A phenylalanine on one helix of the target, a VOC domain-containing protein, marks a site where nonpolar side chains lie among arginines and acidic residues. The binder is a 117-residue nanobody, and both chains are numbered sequentially, without an antibody numbering scheme.

Target sequence: MDVLSSRVLLRTADPVRSQAFYRDVLGLAVYREFGPPEHPGVVFFLGNGLLEVSGGGSTPPRGLALWVQVRDLAAEVARLAEAGVPVVEEPRRQPWGLLEAVLADPDGVQLVLVEVPADHPLRRDQR

Starting binder sequence: QLQLVESGGGLVQAGGSMRLSCAASGFSFLVAVGWHRQAPGKQRELVAKIFANYIKYDDSVKGRFTISRDNTKNTVYLQMNSLKVEDTAVYYCAAVKAPRGKLTHYWGQGTQVTVSS

Each step applies substitutions to the incumbent, the best design so far, and is compared with it. All structures and outcomes are computed, and none has been confirmed by experiment.

## Step 1: A32F/R100N/G101D/L103A

In short, A32F/R100N/G101D/L103A is predicted to bind far worse. In the starting binder, CDR3 residue Gly101 hydrogen-bonds through its backbone to target Asp24 and Arg79, while Leu103 rests against target Arg79, Glu82 and Ala83. Binder Ala32 and Arg100 only graze the surface. The variant cannot be placed reliably and is dropped. Shortening the leucine or restricting the glycine's flexible backbone could be responsible, but neither change is isolated.

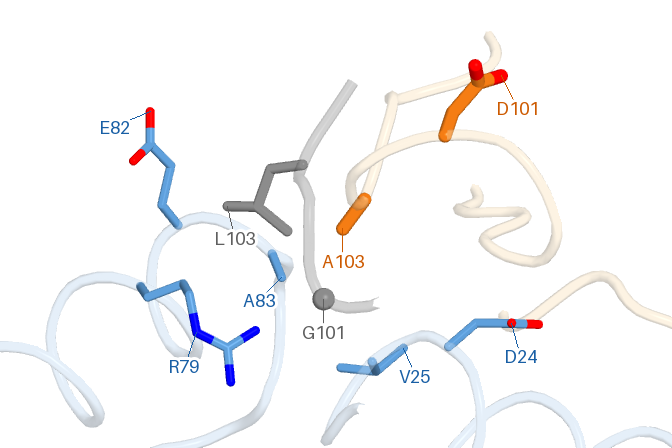
L103A and G101D near target Asp24, Arg79, Glu82 and Ala83, with old side chains in gray, new ones in orange and target residues in blue. The close-ups each come from a single predicted structure, whose polar contacts are dashed; only those that persist from model to model count as bonds in the text.

## Step 2: F51R

Introducing F51R is expected to lower binding sharply. Binder Phe51, in CDR2, covers a largely nonpolar patch formed by target Phe21, Gly84, Val85, Pro86, Asp105 and Pro106. With arginine, no dependable complex emerges, plausibly because burying a charge against this surface is costly. Phenylalanine stays.

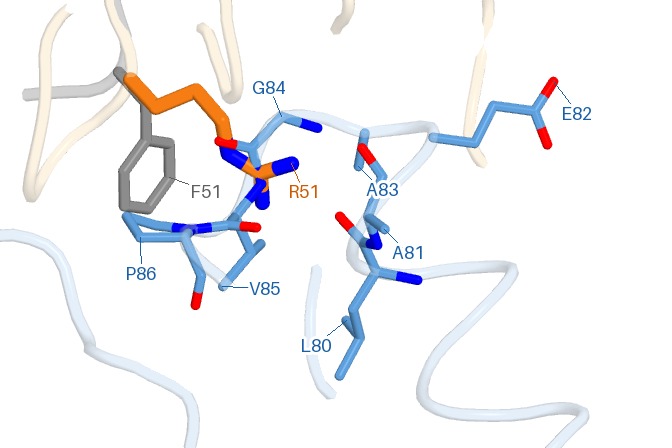
F51R, overlaid on the incumbent's pose, beside target Gly84, Val85 and Pro86.

## Step 3: A32L/F51I/V96R/G101N

A32L/F51I/V96R/G101N, when placed in the incumbent, shifts predicted binding very unfavorably. The set removes the binder's aromatic ring at 51, puts a charge where Val96 meets target Ala83, enlarges the marginal Ala32 and replaces the hydrogen-bonded Gly101. The variant's orientation is uncertain, and it is discarded with no single substitution identified as the cause.

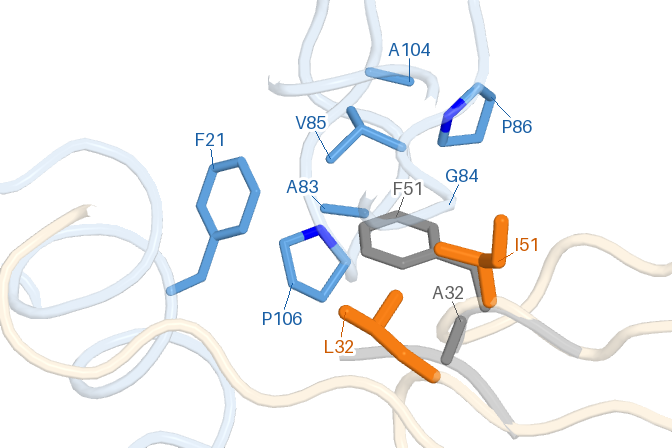
F51I and A32L, overlaid on the incumbent's pose, with target Phe21, Ala83, Pro86 and Pro106.

## Step 4: F51S/Y54F/G101W

The binder carrying F51S/Y54F/G101W is modelled to bind much more weakly than the incumbent. Serine offers little of the nonpolar surface of binder Phe51, and tryptophan adds bulk where Gly101 brings the backbone close to the target. Binder Tyr54, which lies against target Pro86 and Ala104, loses only its hydroxyl. The first two changes seem the likelier causes, although the rejected variant yields no trustworthy contacts to check.

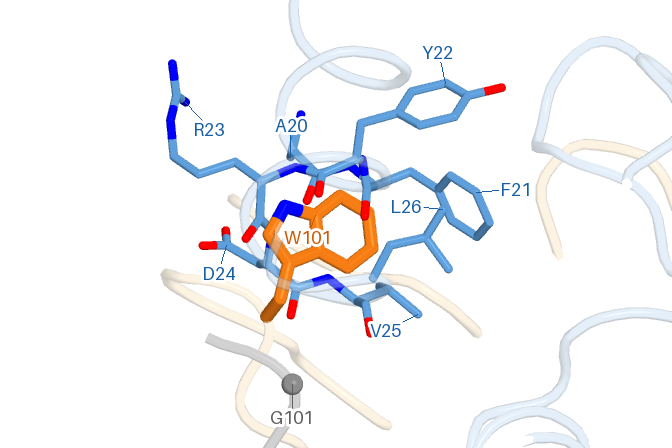
G101W, overlaid on the incumbent's pose, beside target residues Ala20 to Leu26.

## Step 5: K49I

Against the target, K49I is a large predicted regression from the incumbent. Binder Lys49 only brushes target Ala81 and Gly84, yet the isoleucine variant has no well-defined placement. Such light contacts do not explain the loss. Lysine is retained.

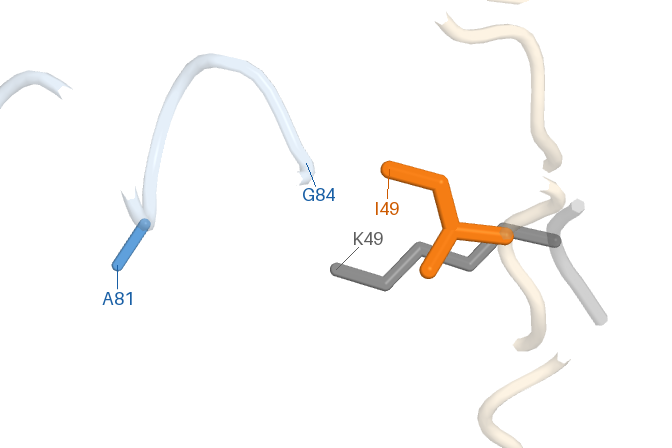
K49I with target Ala81 and Gly84.

## Step 6: F29M/Y54F/G101K

For F29M/Y54F/G101K, the prediction is worse binding. Binder Phe29, in CDR1, lies against target Arg17 and Ala20, and methionine exchanges its flat ring for a flexible chain. The binder also loses the Tyr54 hydroxyl and gains a positive charge at 101, near target Arg79. The resulting complex is too uncertain to separate these effects, and the starting design remains the incumbent.

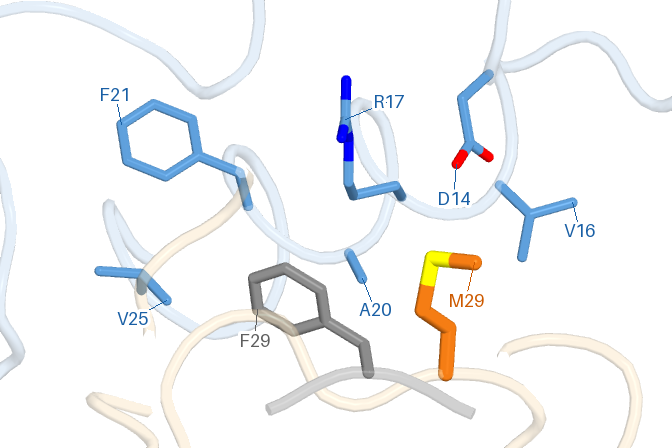
F29M near target Val16, Arg17 and Ala20.

## Step 7: F29Y/V31I/L103I

Introducing F29Y/V31I/L103I is predicted to raise binding. Binder Tyr29 keeps the contacts with target Arg17 and Ala20 and adds Val16. Binder Ile31 meets target Arg17, Ala20 and Val25, where valine met Val25 and Ala83, while binder Ile103 retains only target Arg79.

The whole binder shifts. Its Phe51 gains target Val25 and loses Pro106, its Lys97 reaches target Asp24, and the backbone hydrogen bond to that aspartate passes from binder Gly101 to Ala98. Fuller coverage of the helix by CDR1 may explain the gain, but the credit belongs to the set, and all three substitutions are carried forward.

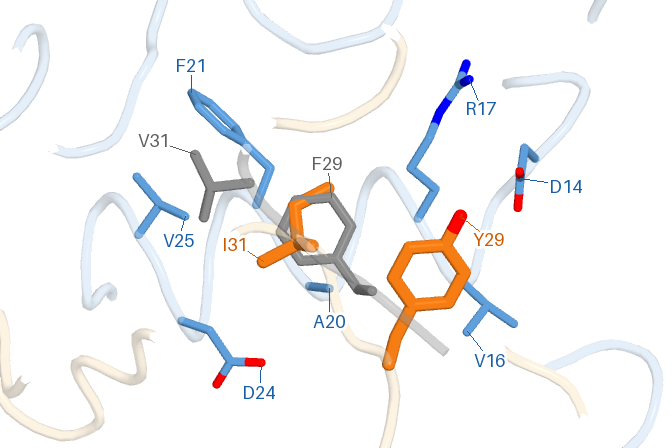
F29Y and V31I with target Val16, Arg17, Ala20 and Val25.

## Step 8: F51W

F51W, placed in the new incumbent, shifts computed binding unfavorably. Binder Phe51 now sits against target Phe21, Val25, Gly84, Val85 and Pro86, whereas the tryptophan variant finds no convincing position. The larger indole may fit poorly in this arrangement, and it is not kept.

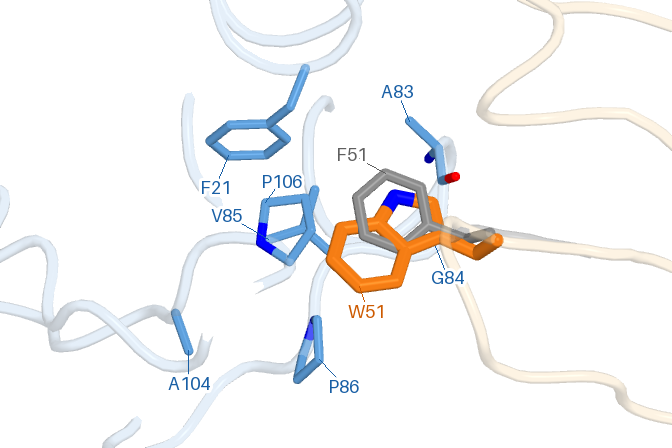
F51W with target Phe21, Gly84, Val85 and Pro86.

## Step 9: I103M

With I103M, the binder is predicted to bind more strongly than the incumbent. Binder residue 103 leans on target Arg79 both before and after, so no new partner accounts for the gain. Unbranched, flexible methionine may follow the arginine's aliphatic stem better than β-branched isoleucine. Met103 is carried forward.

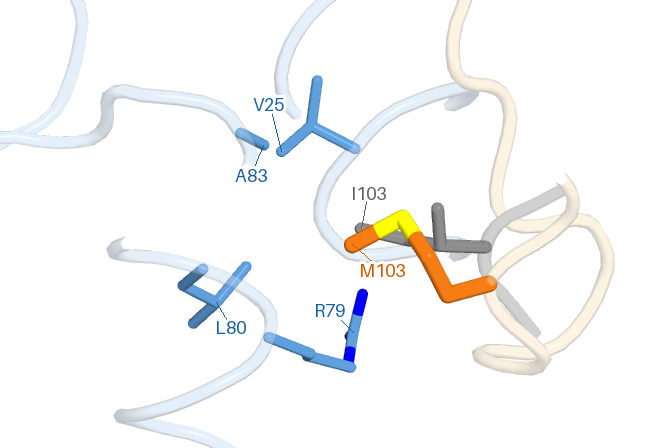
I103M near target Val25, Arg79 and Ala83.

## Step 10: F51W

F51W, now alongside Met103, is a large computed regression from the incumbent. Like the phenylalanine, tryptophan contacts target Phe21 and Ala83 through Pro86, but it exchanges Val25 for Pro106. Binder Ala98 also gains a backbone hydrogen bond with target Gly27. These contacts give no clear reason for the loss, and Phe51 stays.

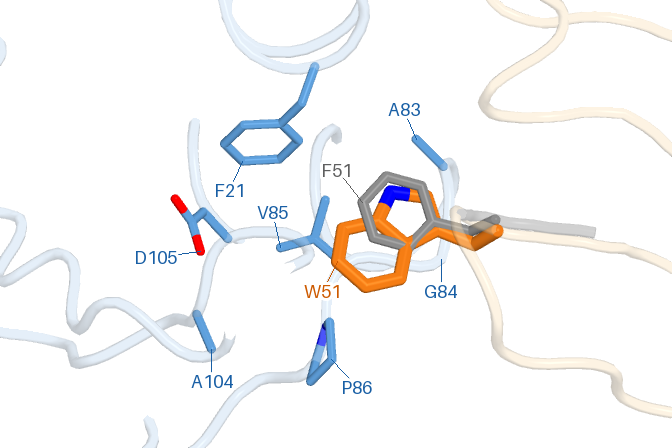
F51W beside target Phe21 and Ala83 to Pro86.

## Step 11: V96Y

In brief, V96Y gives better predicted binding. Binder Val96 only skims target Asp24, and tyrosine adds an equally light contact with target Glu82, while binder Phe51 loses target Val25. The longer side chain may occupy space at the rim of the interface, though the contacts offer little explanation. Tyr96 joins the incumbent.

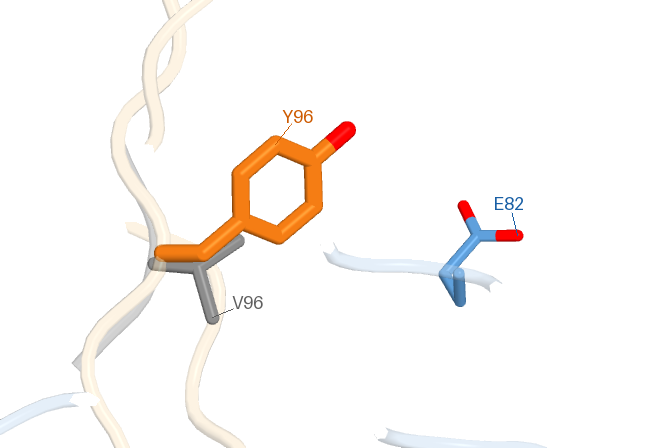
V96Y with target Glu82.

## Step 12: P99K

Introducing P99K is expected to leave binding about the same. Neither proline nor lysine at this CDR3 position holds a persistent contact with the target, which may be why so different a side chain is tolerated. Binder Phe51 regains target Val25 without evident benefit, and the incumbent keeps Pro99.

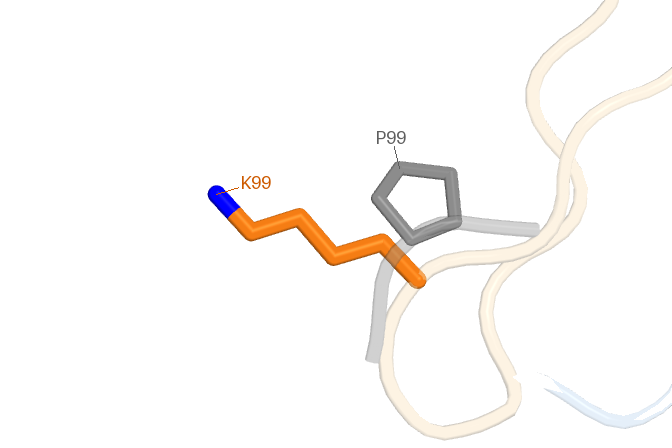
P99K, with no target residue near enough to be drawn.

## Step 13: Y29D

Y29D, when placed in the incumbent, moves predicted binding downward. Binder Tyr29 spans target Val16, Arg17 and Ala20, whereas aspartate touches only Ala20. Binder Ile31 also trades target Val25 for Phe21. The carboxylate forms no salt bridge with target Arg17 here, so the lost ring apparently goes uncompensated. Tyrosine is retained.

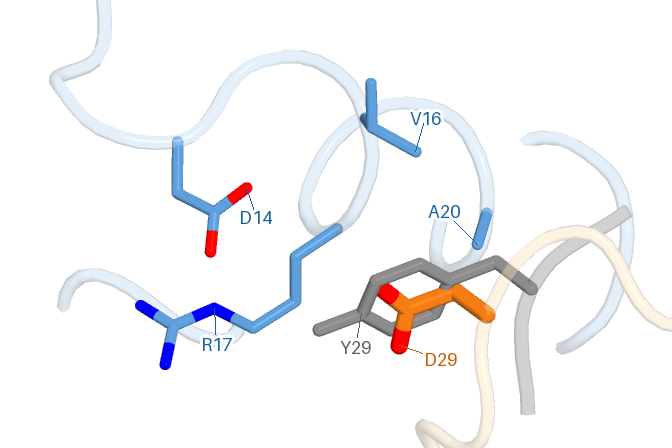
Y29D with target Asp14, Val16, Arg17 and Ala20.

## Step 14: F51W

Evaluated with Tyr96 in place, F51W is modelled to bind far more weakly than the incumbent. Tryptophan preserves the contacts with target Phe21, Gly84, Val85 and Pro86, adds Val25 and hydrogen-bonds to the Gly84 backbone. Binder Ile31 moves from target Val25 to Phe21. The contacts leave the loss unexplained and show that added interactions need not mean a better fit. The variant is dropped.

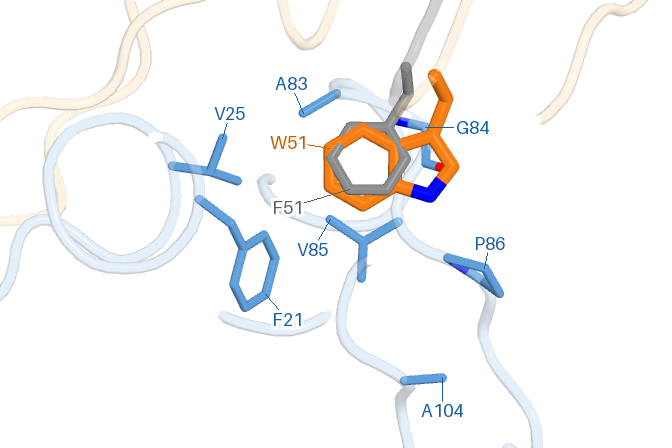
F51W with target Phe21, Val25, Gly84 and Pro86.

## Step 15: Y29H/F51Y/G101Y/M103E

Y29H/F51Y/G101Y/M103E marks a large predicted regression from the incumbent. Three binder side chains become more polar: residue 29 at target Val16, Arg17 and Ala20, residue 51 on the nonpolar patch, and residue 103 at target Arg79. Binder Gly101, whose backbone bonds to that same arginine, gains a ring. No reliable arrangement results, so there is no evidence that the glutamate pairs with Arg79. The set is rejected.

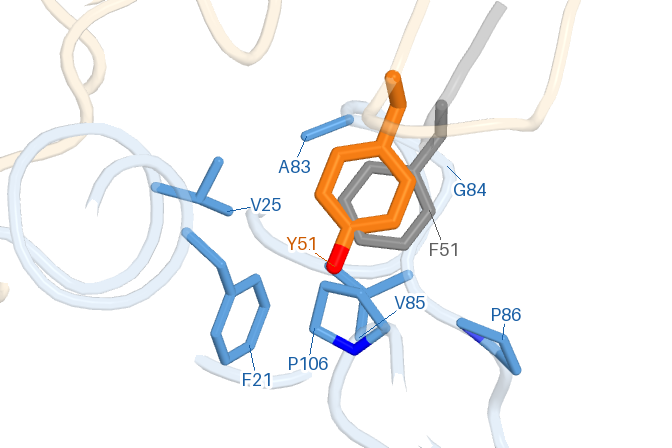
F51Y near target Phe21, Val85, Pro86 and Pro106.

## Step 16: F51W/Y96V/P99K/M103L

For F51W/Y96V/P99K/M103L, the prediction is better binding. Binder Trp51 keeps target Phe21, Gly84, Val85 and Pro86 and adds Pro106. Binder Leu103 covers target Arg79, Glu82 and Ala83, where methionine met only Arg79. Binder Val96 lightly touches target Glu82 and Ala83, and Lys99 just reaches target Asp24.

The binder also settles differently. Its Leu30 moves onto target Arg17 and Ala20, its Ile31 leaves Ala20, and its Tyr29 gives up target Val16 and Ala20 while gaining a hydrogen bond to Arg17. Because F51W alone is unfavorable in all three earlier tests, the accompanying substitutions and the shift probably help accommodate the indole. All four are carried forward.

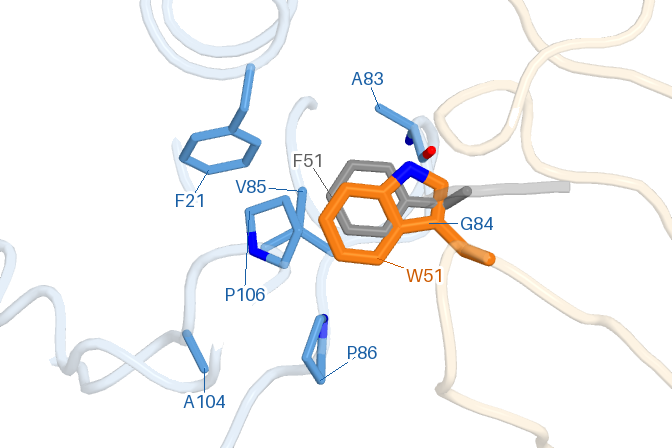
F51W with target Phe21, Gly84, Val85, Pro86 and Pro106.

## Step 17: Y29D

Introducing Y29D into this incumbent is predicted to raise binding. The hydrogen bond from binder Tyr29 to target Arg17 gives way to a salt bridge from Asp29, and binder Tyr54 gains contact with target Pro106. In step 13, the same substitution sacrifices broad contact with the helix and forms no ion pair. Here the ring has less to lose and the arginine is within reach, which probably explains the reversal. Asp29 is kept.

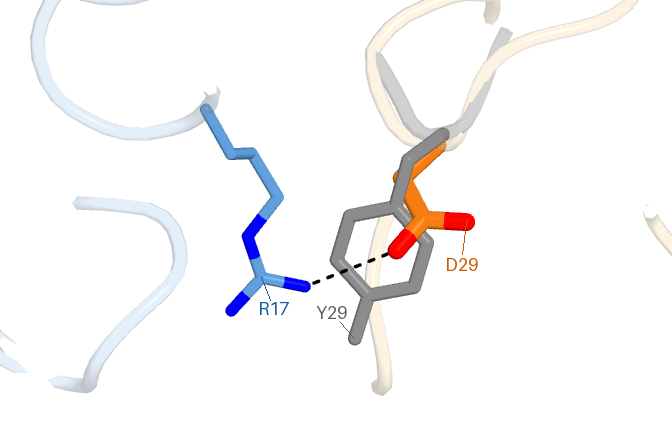
Y29D with target Arg17.

## Step 18: L30Q/W51Q/L103F

L30Q/W51Q/L103F, when placed in the incumbent, shifts modelled binding steeply downward. Binder Leu30 lies against target Arg17, Ala20, Phe21 and Pro106, sharing the last two with binder Trp51. Glutamines put polar amides on this nonpolar surface, while phenylalanine adds bulk against target Arg79, Glu82 and Ala83. Any of these could contribute, since the variant's placement is unresolved, and the incumbent stands.

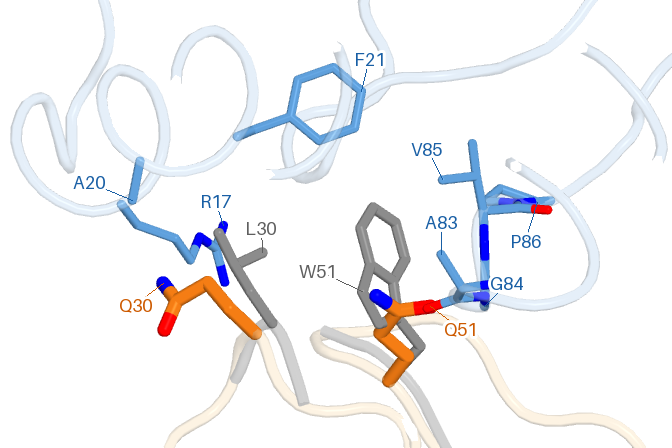
W51Q and L30Q, overlaid on the incumbent's pose, with target Arg17, Ala20, Phe21 and Pro86.

## The resulting design

The best design overall is that of step 17. It differs from the start by F29D/V31I/F51W/P99K, is predicted to bind far better, and has a confidently modelled interface.

Final binder sequence: QLQLVESGGGLVQAGGSMRLSCAASGFSDLIAVGWHRQAPGKQRELVAKIWANYIKYDDSVKGRFTISRDNTKNTVYLQMNSLKVEDTAVYYCAAVKAKRGKLTHYWGQGTQVTVSS

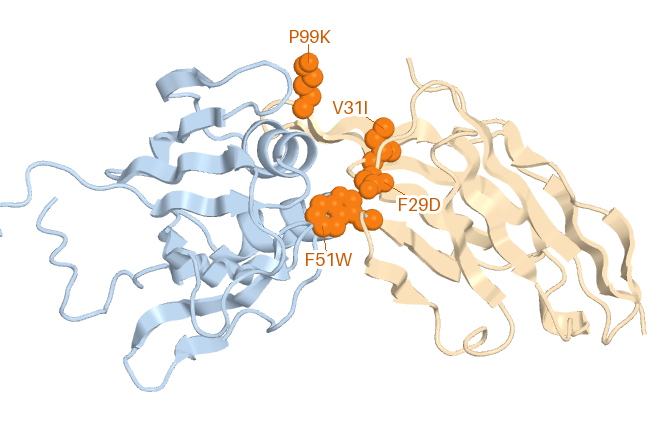
The whole final complex, with the target in pale blue, the binder in pale orange and the side chains that differ from the start as orange spheres.

## What the predictions favor

The predictions favor an aromatic side chain at binder position 51, covering target Phe21 and the stretch from Gly84 to Pro86. Phenylalanine is preferred in every single-substitution comparison. Tryptophan is favored only as part of a combined change, in an arrangement where binder Leu30 shares the nonpolar surface. Nearby, binder Tyr54 rests on target Pro86 and Pro106 and hydrogen-bonds to the backbone of Asp105 and Gly108.

Binder position 29 favors tyrosine over aspartate when it lies along the helix, and aspartate when it can pair with target Arg17. In CDR3, the favored designs have an aliphatic side chain at 103 against target Arg79, with methionine preferred to isoleucine and leucine present in the best design. There, the backbones of binder Arg100 and Gly101 hydrogen-bond to target Asp24, and binder His105 bonds to target Glu82.

The clearest binder substitutions to avoid are arginine at 51 and isoleucine at 49. Polar replacements at 30 or 51 and any replacement of Gly101 also appear unfavorable, although that evidence comes from combined substitutions. Preferences at 29 and 51 need to be reassessed whenever the binder shifts on the target.